Interviewer: How does the starting antibody Fv sit on its target, a nucleotidyltransferase domain-containing protein from Halomonadaceae?

The target: MATDTPEPRITLHPHHRRVWVKIGDTLLADTTRAIELRERGYQLRQYIPREDVRMDLLSRSETVTQCPFKGDASYFSFGDQADVAWSYEQPLEGMEVIEVKLAFNAEFAS

The starting design: VH: EVQLVQSGAEVKKPGASVKVSCKASGYTFTDYVVHWVRQAPGQGLEWIGGILALYDKTFYRRKFQGRVTMTADTSTSTVYMELSSLRSEDTAVYYCAREYDLRGYFDYWGQGTLVTVSS VL: DVQVTQSPSSLSASVGDRVTITCRSSESVYDPEGRQLLSWYLHKPGKAPQLLIYEGSNRASGVPDRFSGSGSGTDFTLTISSLQPEDFATYYCQQGRKYPFTFGQGTKVEIK

Predicted complex (target, then binder):
Amino acid sequence: MATDTPEPRITLHPHHRRVWVKIGDTLLADTTRAIELRERGYQLRQYIPREDVRMDLLSRSETVTQCPFKGDASYFSFGDQADVAWSYEQPLEGMEVIEVKLAFNAEFAS
Amino acid sequence: EVQLVQSGAEVKKPGASVKVSCKASGYTFTDYVVHWVRQAPGQGLEWIGGILALYDKTFYRRKFQGRVTMTADTSTSTVYMELSSLRSEDTAVYYCAREYDLRGYFDYWGQGTLVTVSS
Amino acid sequence: DVQVTQSPSSLSASVGDRVTITCRSSESVYDPEGRQLLSWYLHKPGKAPQLLIYEGSNRASGVPDRFSGSGSGTDFTLTISSLQPEDFATYYCQQGRKYPFTFGQGTKVEIK
């Protein structure tokens, strides 16, 4: 038997139901155009187009992390709440559909 | 069972290069980052860098940038670390280690490879 | 780079003693999943490092229950509740939140 192709670690799915993100009383994002990222061992994550995010209320952080599968993540803060969102601005091959979209910590999203 | 088996000890002169191998078994080789960590005599553990074989994607600590090259051979499930322009302070035991599932910790380690750089 | 500082650098103890080692990270080690990417290793000369604690407080497989990890965010503690002869070693904490991964300078636990 030839080797089985392993299941991909990450899959990306258009998500047509409403996704919204709130911190305190402030609605930071509201979309029907998210990309749902599914990754082994991780919660489902919604990547939201920037036009559906209150980018004017977010500030770019100096935090950068590196994911070997997705690329470098840039982080955004909301007021005194540091690093509540991240974005892959130059994602690796295969992750292009999440380019520049924002994902938020799960505690804020619905 | 996960195993990482490294190549044997090396003795090198200053200015030479060394290439250490790390053969992995017992897991899906392309799904995990393999890292290299060294310990010089009397010193602590020092992270050098890592490689994800799936995309041949490397990450190097800044002080090694330009002197280190990490590669992977998926047909043999083997990672290599090559360190060039060797100096006496590069004398160390070099370990390969698997990062569990991008969780930032090393659950399996190779046995270590002593690299001695001496005149 | 995230700086990781251990205390103390060394300590002397007897078999049966309770030992605590602290680790401070210059930045939070929380990831977006709420995991604390701080780990502890035991290292003896001539052997590979051995994972003791992962994600702040979880004991690795095969590690005796006398080893425990605690803390959150930036401040972490490794505790050995009753030191055994095989526990005389150097201990390292390590942050895995962002590259470069960094280790504490180590804590050598020596027989008194």
């Amino acid at each position: 038997m030839a080797t089985d192709t392993p299941e991909p670690r990450i899959t990306l799915h258009p998500h047509h139901r409403r996704v919204w993100v709130k911190i305190g009383d402030t609605l930071l994002a509201d979309t029907t155009r998210a990309i749902e990222l599914r990754e082994r061992g991780y919660q489902l994550r919604q990547y939201i187009p920037r036009e559906d995010v209150r980018m004017d209320l977010l500030s770019r952080s100096e935090t950068v992390t590196q994911c070997p599968f997705k690329g470098d993540a840039s982080y955004f803060s909301f007021g005194d709440q540091a690093d509540v969102a991240w974005s892959y601005e130059q994602p690796l091959e295969g992750m292009e559909v999440i380019e520049v979209k924002l994902a938020f910590n799960a505690e804020f999203a619905s | 069972e996960v195993q990482l088996v490294q190549s044997g000890a090396e003795v090198k002169k200053p200015g030479a290069s060394v290439k250490v191998s790390c053969k992995a078994s017992g897991y899906t080789f392309t799904d995990y980052v393999v890292h290299w960590v060294r310990q010089a005599p009397g010193q602590g553990l020092e992270w050098i860098g890592g490689i994800l074989a799936l995309y041949d994607k490397t990450f190097y600590r800044r002080k090694f940038q330009g002197r280190v090259t990490m590669t992977a051979d998926t047909s043999t499930s083997t990672v290599y670390m090559e360190l060039s322009s060797l100096r006496s302070e590069d004398t160390a035991v070099y370990y390969c280690a698997r990062e569990y599932d991008l969780r930032g910790y090393f659950d399996y380690w190779g046995q270590g490879t002593l690299v001695t750089v001496s005149s | 780079d995230v700086q990781v500082t251990q205390s103390p650098s060394s300590l002397s103890a007897s078999v049966g003693d309770r030992v605590t080692i602290t680790c401070r990270s210059s930045e939070s080690v929380y990831d977006p999943e709420g995991r604390q990417l701080l780990s502890w290793y035991l290292h003896k000369p001539g052997k590979a490092p051995q994972l003791l604690i992962y994600e702040g407080s979880n004991r690795a497989s095969g590690v005796p229950d006398r080893f425990s990890g605690s803390g959150s965010g930036t401040d972490f503690t490794l505790t050995i509740s009753s030191l055994q002869p095989e526990d005389f070693a150097t201990y390292y904490c390590q942050q895995g939140r962002k590259y470069p991964f960094t280790f504490g300078q180590g804590t050598k636990v020596e027989i008194k």

Designer: Structures and binding effects here are computational predictions, with no experimental measurements behind them. Numbering runs sequentially along each chain. Heavy-chain CDR-H2 covers target Pro68 and Phe69, while heavy-chain Asp31, heavy-chain Asp101 and light-chain Glu33 form salt bridges with target Arg40, Arg9 and Arg45, respectively.

Interviewer: Could heavy-chain Asp101Trp with light-chain Glu33Leu, replacing two of those acids, boost binding?

Designer: No, predicted binding falls sharply. The mutant has no reliable pose, but the likely cost is leaving target Arg9 and Arg45 without those charged partners.

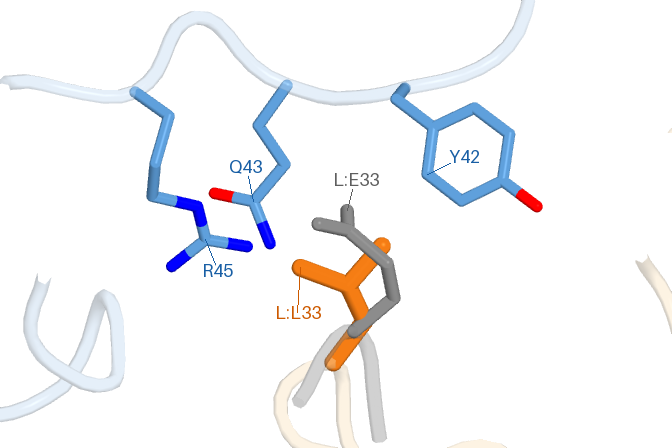
Light-chain Glu33Leu overlaid on the parent's pose near target Tyr42, Gln43 and Arg45, with the old side chain gray, the new one orange and target residues blue. Each close-up shows one of several predicted models, with close polar atoms joined by dashes; only those that persist from model to model count as bonds in the text.

Interviewer: Heavy-chain Leu52 rests against target Pro68 and Phe69; heavy-chain Phe106 makes no steady contact. Do Leu52Phe and Phe106Leu push affinity up or down?

Designer: Far down, in the prediction, with no dependable pose. A ring at 52 may crowd the target loop, or shrinking 106 may unsettle the antibody's own packing.

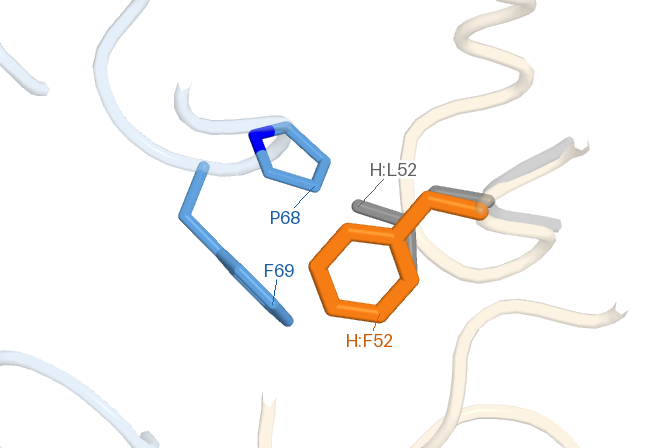
Heavy-chain Leu52Phe overlaid on the parent's pose beside target Pro68 and Phe69.

Interviewer: What's the effect of heavy-chain Asp101Trp with Arg103Leu? The aspartate pairs with target Arg9, and the arginine only grazes target Gly41 and Tyr42.

Designer: Strongly negative, as modelled, and placement is uncertain. Both mutants containing Asp101Trp fare badly, which casts suspicion on it, though neither isolates it.

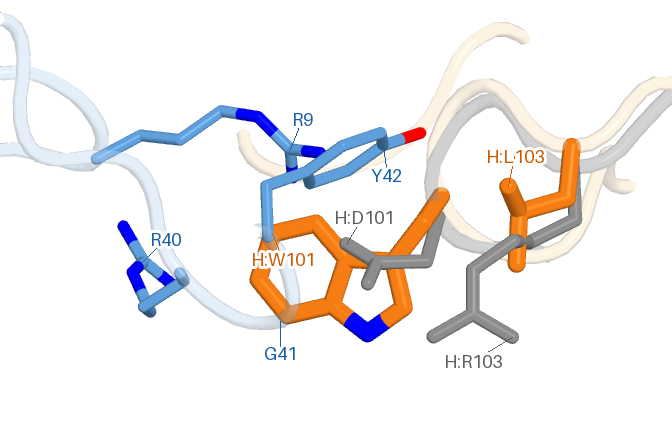
Heavy-chain Asp101Trp and Arg103Leu overlaid on the parent's pose, with target Arg9, Arg40, Gly41 and Tyr42.

Interviewer: Heavy-chain Leu102 touches target Arg9, Pro68 and Phe69; light-chain Arg35 hydrogen-bonds to target Gly41's backbone. Do Leu102Thr and Arg35Phe improve, impair or maintain binding?

Designer: They likely improve it, and this mutant becomes the parent, the design subsequent swaps build on. Thr102 still touches Pro68 and Phe69 and adds a hydrogen bond to target Tyr42, as does heavy-chain Arg103. Phe35 lies against that same tyrosine. Serving both its polar and aromatic character may outweigh contacts lost elsewhere.

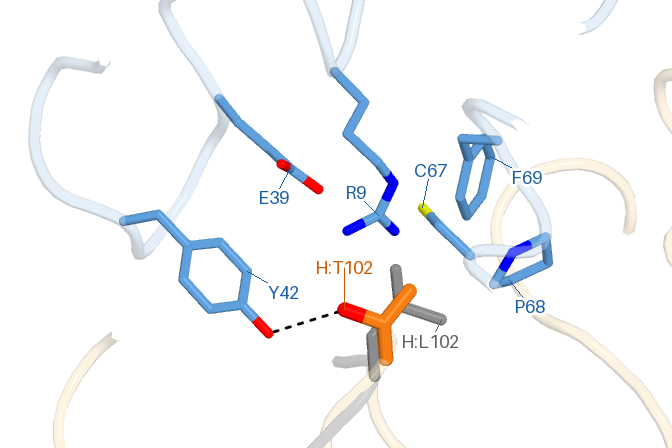
Heavy-chain Leu102Thr among target Arg9, Tyr42, Pro68 and Phe69.

Interviewer: Could heavy-chain Leu52Ser with light-chain Tyr99Arg strengthen binding? The leucine covers target Pro68 and Phe69, and the tyrosine meets target Gln66.

Designer: No, it likely weakens binding greatly. No convincing pose emerges, so I can only infer that small serine and charged arginine replace those packing surfaces poorly.

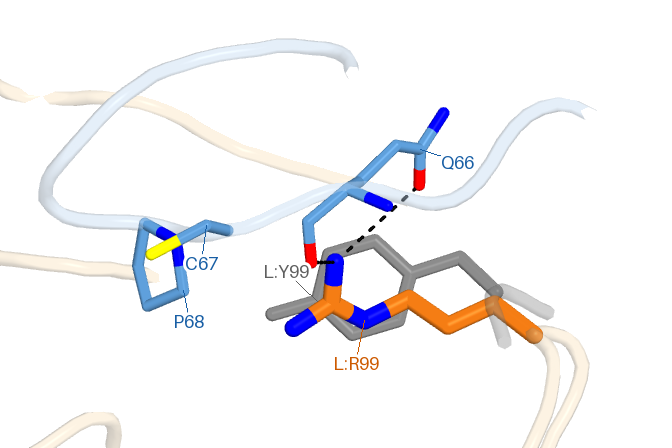
Light-chain Tyr99Arg beside target Gln66, Cys67 and Pro68.

Interviewer: Heavy-chain Arg103 now hydrogen-bonds to target Gly41 and Tyr42, and light-chain Phe35 touches Tyr42. Which way do Arg103Ala and Phe35Arg move affinity?

Designer: Steeply down, by prediction, leaving the pose unresolved. Alanine cannot make arginine's side-chain bonds, and changing both neighbours probably loosens the hold on Tyr42.

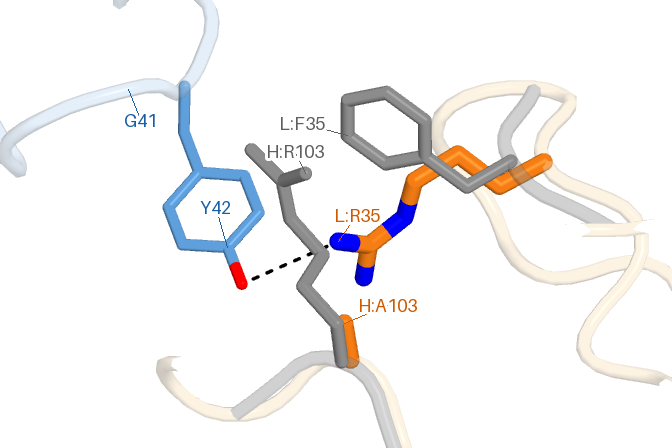
Light-chain Phe35Arg and heavy-chain Arg103Ala with target Gly41 and Tyr42.

Interviewer: What's the effect of heavy-chain Arg103His, at that same site, with light-chain Glu33Asp? The glutamate touches target Tyr42 and pairs with target Arg45.

Designer: Negative, as computed. Asp33 keeps both contacts, while His103 leans on Tyr42 without arginine's hydrogen bonds. Their loss is a plausible cause, although the shorter acid could contribute.

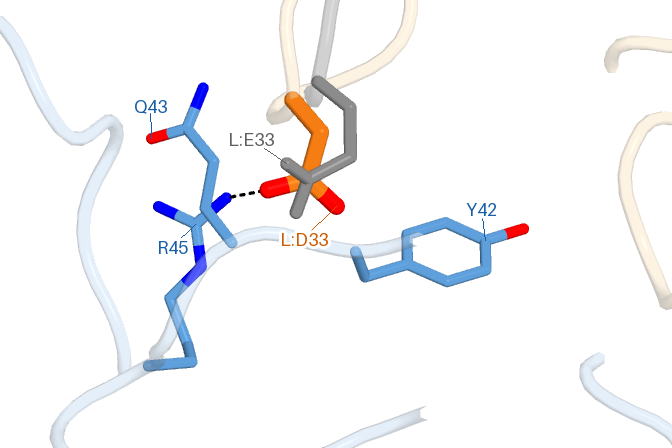
Light-chain Glu33Asp near target Tyr42, Gln43 and Arg45.

Interviewer: Heavy-chain Leu54 contacts target Phe69, and light-chain Phe35 contacts target Tyr42. What's your estimate for Leu54Lys with Phe35Arg?

Designer: Binding likely holds level, so the parent stays. Lys54 only brushes Phe69, while Arg35 touches Tyr42 and regains its bond to target Gly41. Gains and losses may cancel.

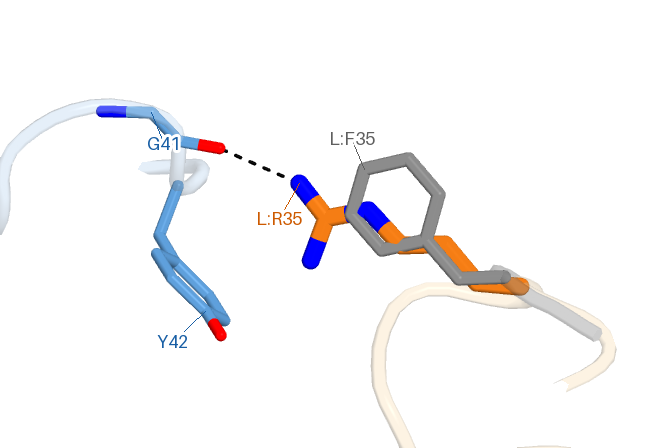
Light-chain Phe35Arg beside target Gly41 and Tyr42.

Interviewer: Heavy-chain Lys57 lies against target Leu92. Could Lys57Arg alone boost binding?

Designer: Yes, it likely does, and the swap carries forward. Arginine keeps the Leu92 contact and hydrogen-bonds to the backbone of target Cys67 and Pro68. The charge is unchanged, so the benefit probably comes from its branched tip reaching both carbonyls.

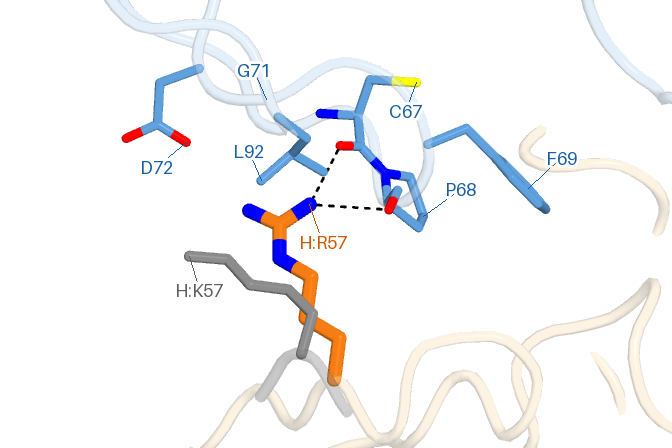
Heavy-chain Lys57Arg with target Cys67, Pro68 and Leu92.

Interviewer: Suppose that arginine changes through heavy-chain Arg57Asn, alongside light-chain Pro32Leu, where proline rests on target Trp86. Up or down?

Designer: Down, the prediction says. Asn57 retains Pro68 and Leu92 but misses the Cys67 bond, perhaps through shorter reach. Leu32 touches target Tyr75 and Trp86, and its backbone bonds to target Arg45, but heavy-chain Tyr55 loses target Phe69. Either swap could be responsible.

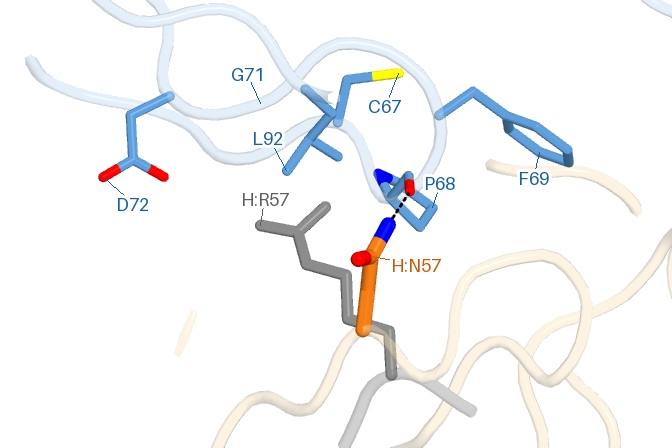
Heavy-chain Arg57Asn with target Cys67, Pro68 and Leu92.

Interviewer: Heavy-chain Asp101 now pairs with target Arg9 and Arg40, and light-chain Pro32 still meets target Trp86. What's the effect of Asp101Glu with Pro32Gly?

Designer: Strongly positive, as predicted, making this the parent. Glu101 keeps the Arg9 salt bridge. Gly32 bonds backbone to backbone with target Ala106, and light-chain Tyr30 gains packing and a hydrogen bond with target Glu107. Glycine's flexibility may let CDR-L1 settle against that helix, though the credit belongs to the pair.

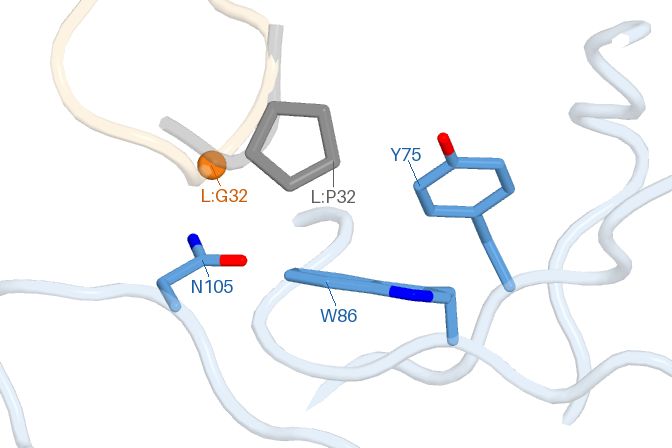
Light-chain Pro32Gly near target Tyr75, Trp86 and Asn105.

Interviewer: Does heavy-chain Arg57Phe improve, impair or maintain binding? It replaces the arginine bonded to target Cys67 and Pro68.

Designer: It likely impairs binding severely. The ring sits against target Pro68 and Leu92 but cannot donate those hydrogen bonds. This single swap suggests packing alone is insufficient here.

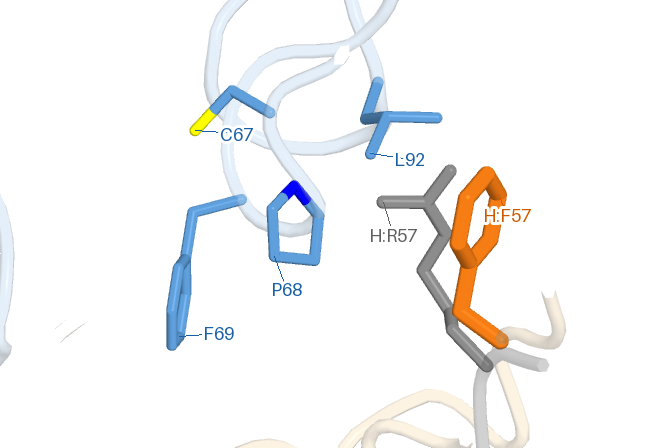
Heavy-chain Arg57Phe with target Cys67, Pro68, Phe69 and Leu92.

Interviewer: Could light-chain Tyr30Leu and Phe35Arg boost binding? The old rings engage target Glu107 and Tyr42, respectively.

Designer: No, a large drop is expected. Leu30 makes no lasting contact, and Arg35 bonds to target Gly41 while Tyr42 loses packing from both chains. Phe35Arg is tolerated alongside heavy-chain Leu54Lys, so I suspect Tyr30Leu, but the parents differ.

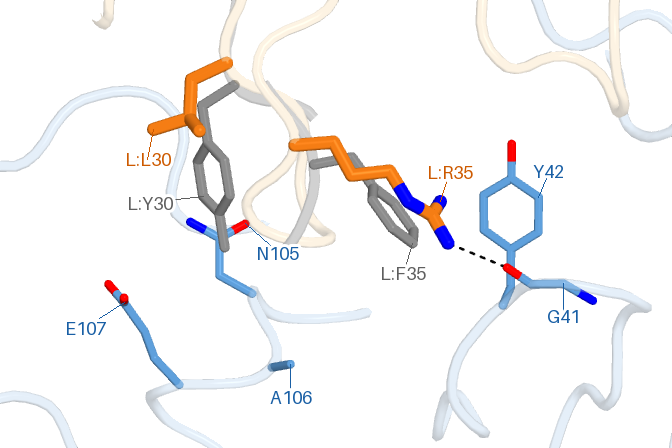
Light-chain Phe35Arg and Tyr30Leu with target Gly41, Tyr42 and Glu107.

Interviewer: Heavy-chain Arg103 still bonds to target Tyr42 and Gly41's backbone. Does Arg103Trp push affinity up or down?

Designer: Far down, as modelled. Tryptophan keeps packing and hydrogen bonding with Tyr42 but loses Gly41, and light-chain Phe35 comes off Tyr42. The bulky ring may disrupt that shared site.

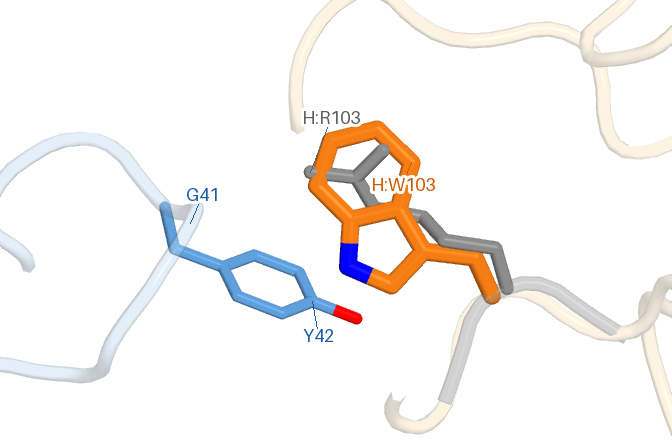
Heavy-chain Arg103Trp beside target Gly41 and Tyr42.

Interviewer: Which design ranks highest overall?

Designer: The one carrying heavy-chain Lys57Arg, Asp101Glu and Leu102Thr with light-chain Pro32Gly and Arg35Phe, predicted to bind far better than the start.

Its sequence: VH: EVQLVQSGAEVKKPGASVKVSCKASGYTFTDYVVHWVRQAPGQGLEWIGGILALYDRTFYRRKFQGRVTMTADTSTSTVYMELSSLRSEDTAVYYCAREYETRGYFDYWGQGTLVTVSS VL: DVQVTQSPSSLSASVGDRVTITCRSSESVYDGEGFQLLSWYLHKPGKAPQLLIYEGSNRASGVPDRFSGSGSGTDFTLTISSLQPEDFATYYCQQGRKYPFTFGQGTKVEIK

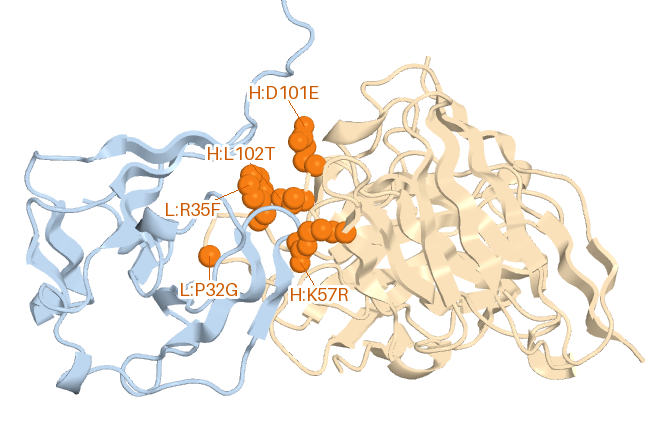
The final complex, with the target pale blue, the binder pale orange and side chains differing from the start as orange spheres.

Interviewer: What does this target want from a binder?

Designer: The predictions most directly favor arginines at heavy-chain 57 and 103, donating hydrogen bonds to the target's loop backbones. From paired swaps, they favor acids at heavy-chain 101 and light-chain 33 facing target Arg9 and Arg45, with glutamate at both in the best design. They also favor heavy-chain Leu52 over target Pro68 and Phe69, heavy-chain Thr102 and light-chain Phe35 around target Tyr42, light-chain Tyr99 on target Gln66, and light-chain Gly32 and Tyr30 against the target helix.

They disfavor aromatic replacements for either arginine and, less certainly, hydrophobic replacements for the acids or a much larger or smaller residue at heavy-chain 52.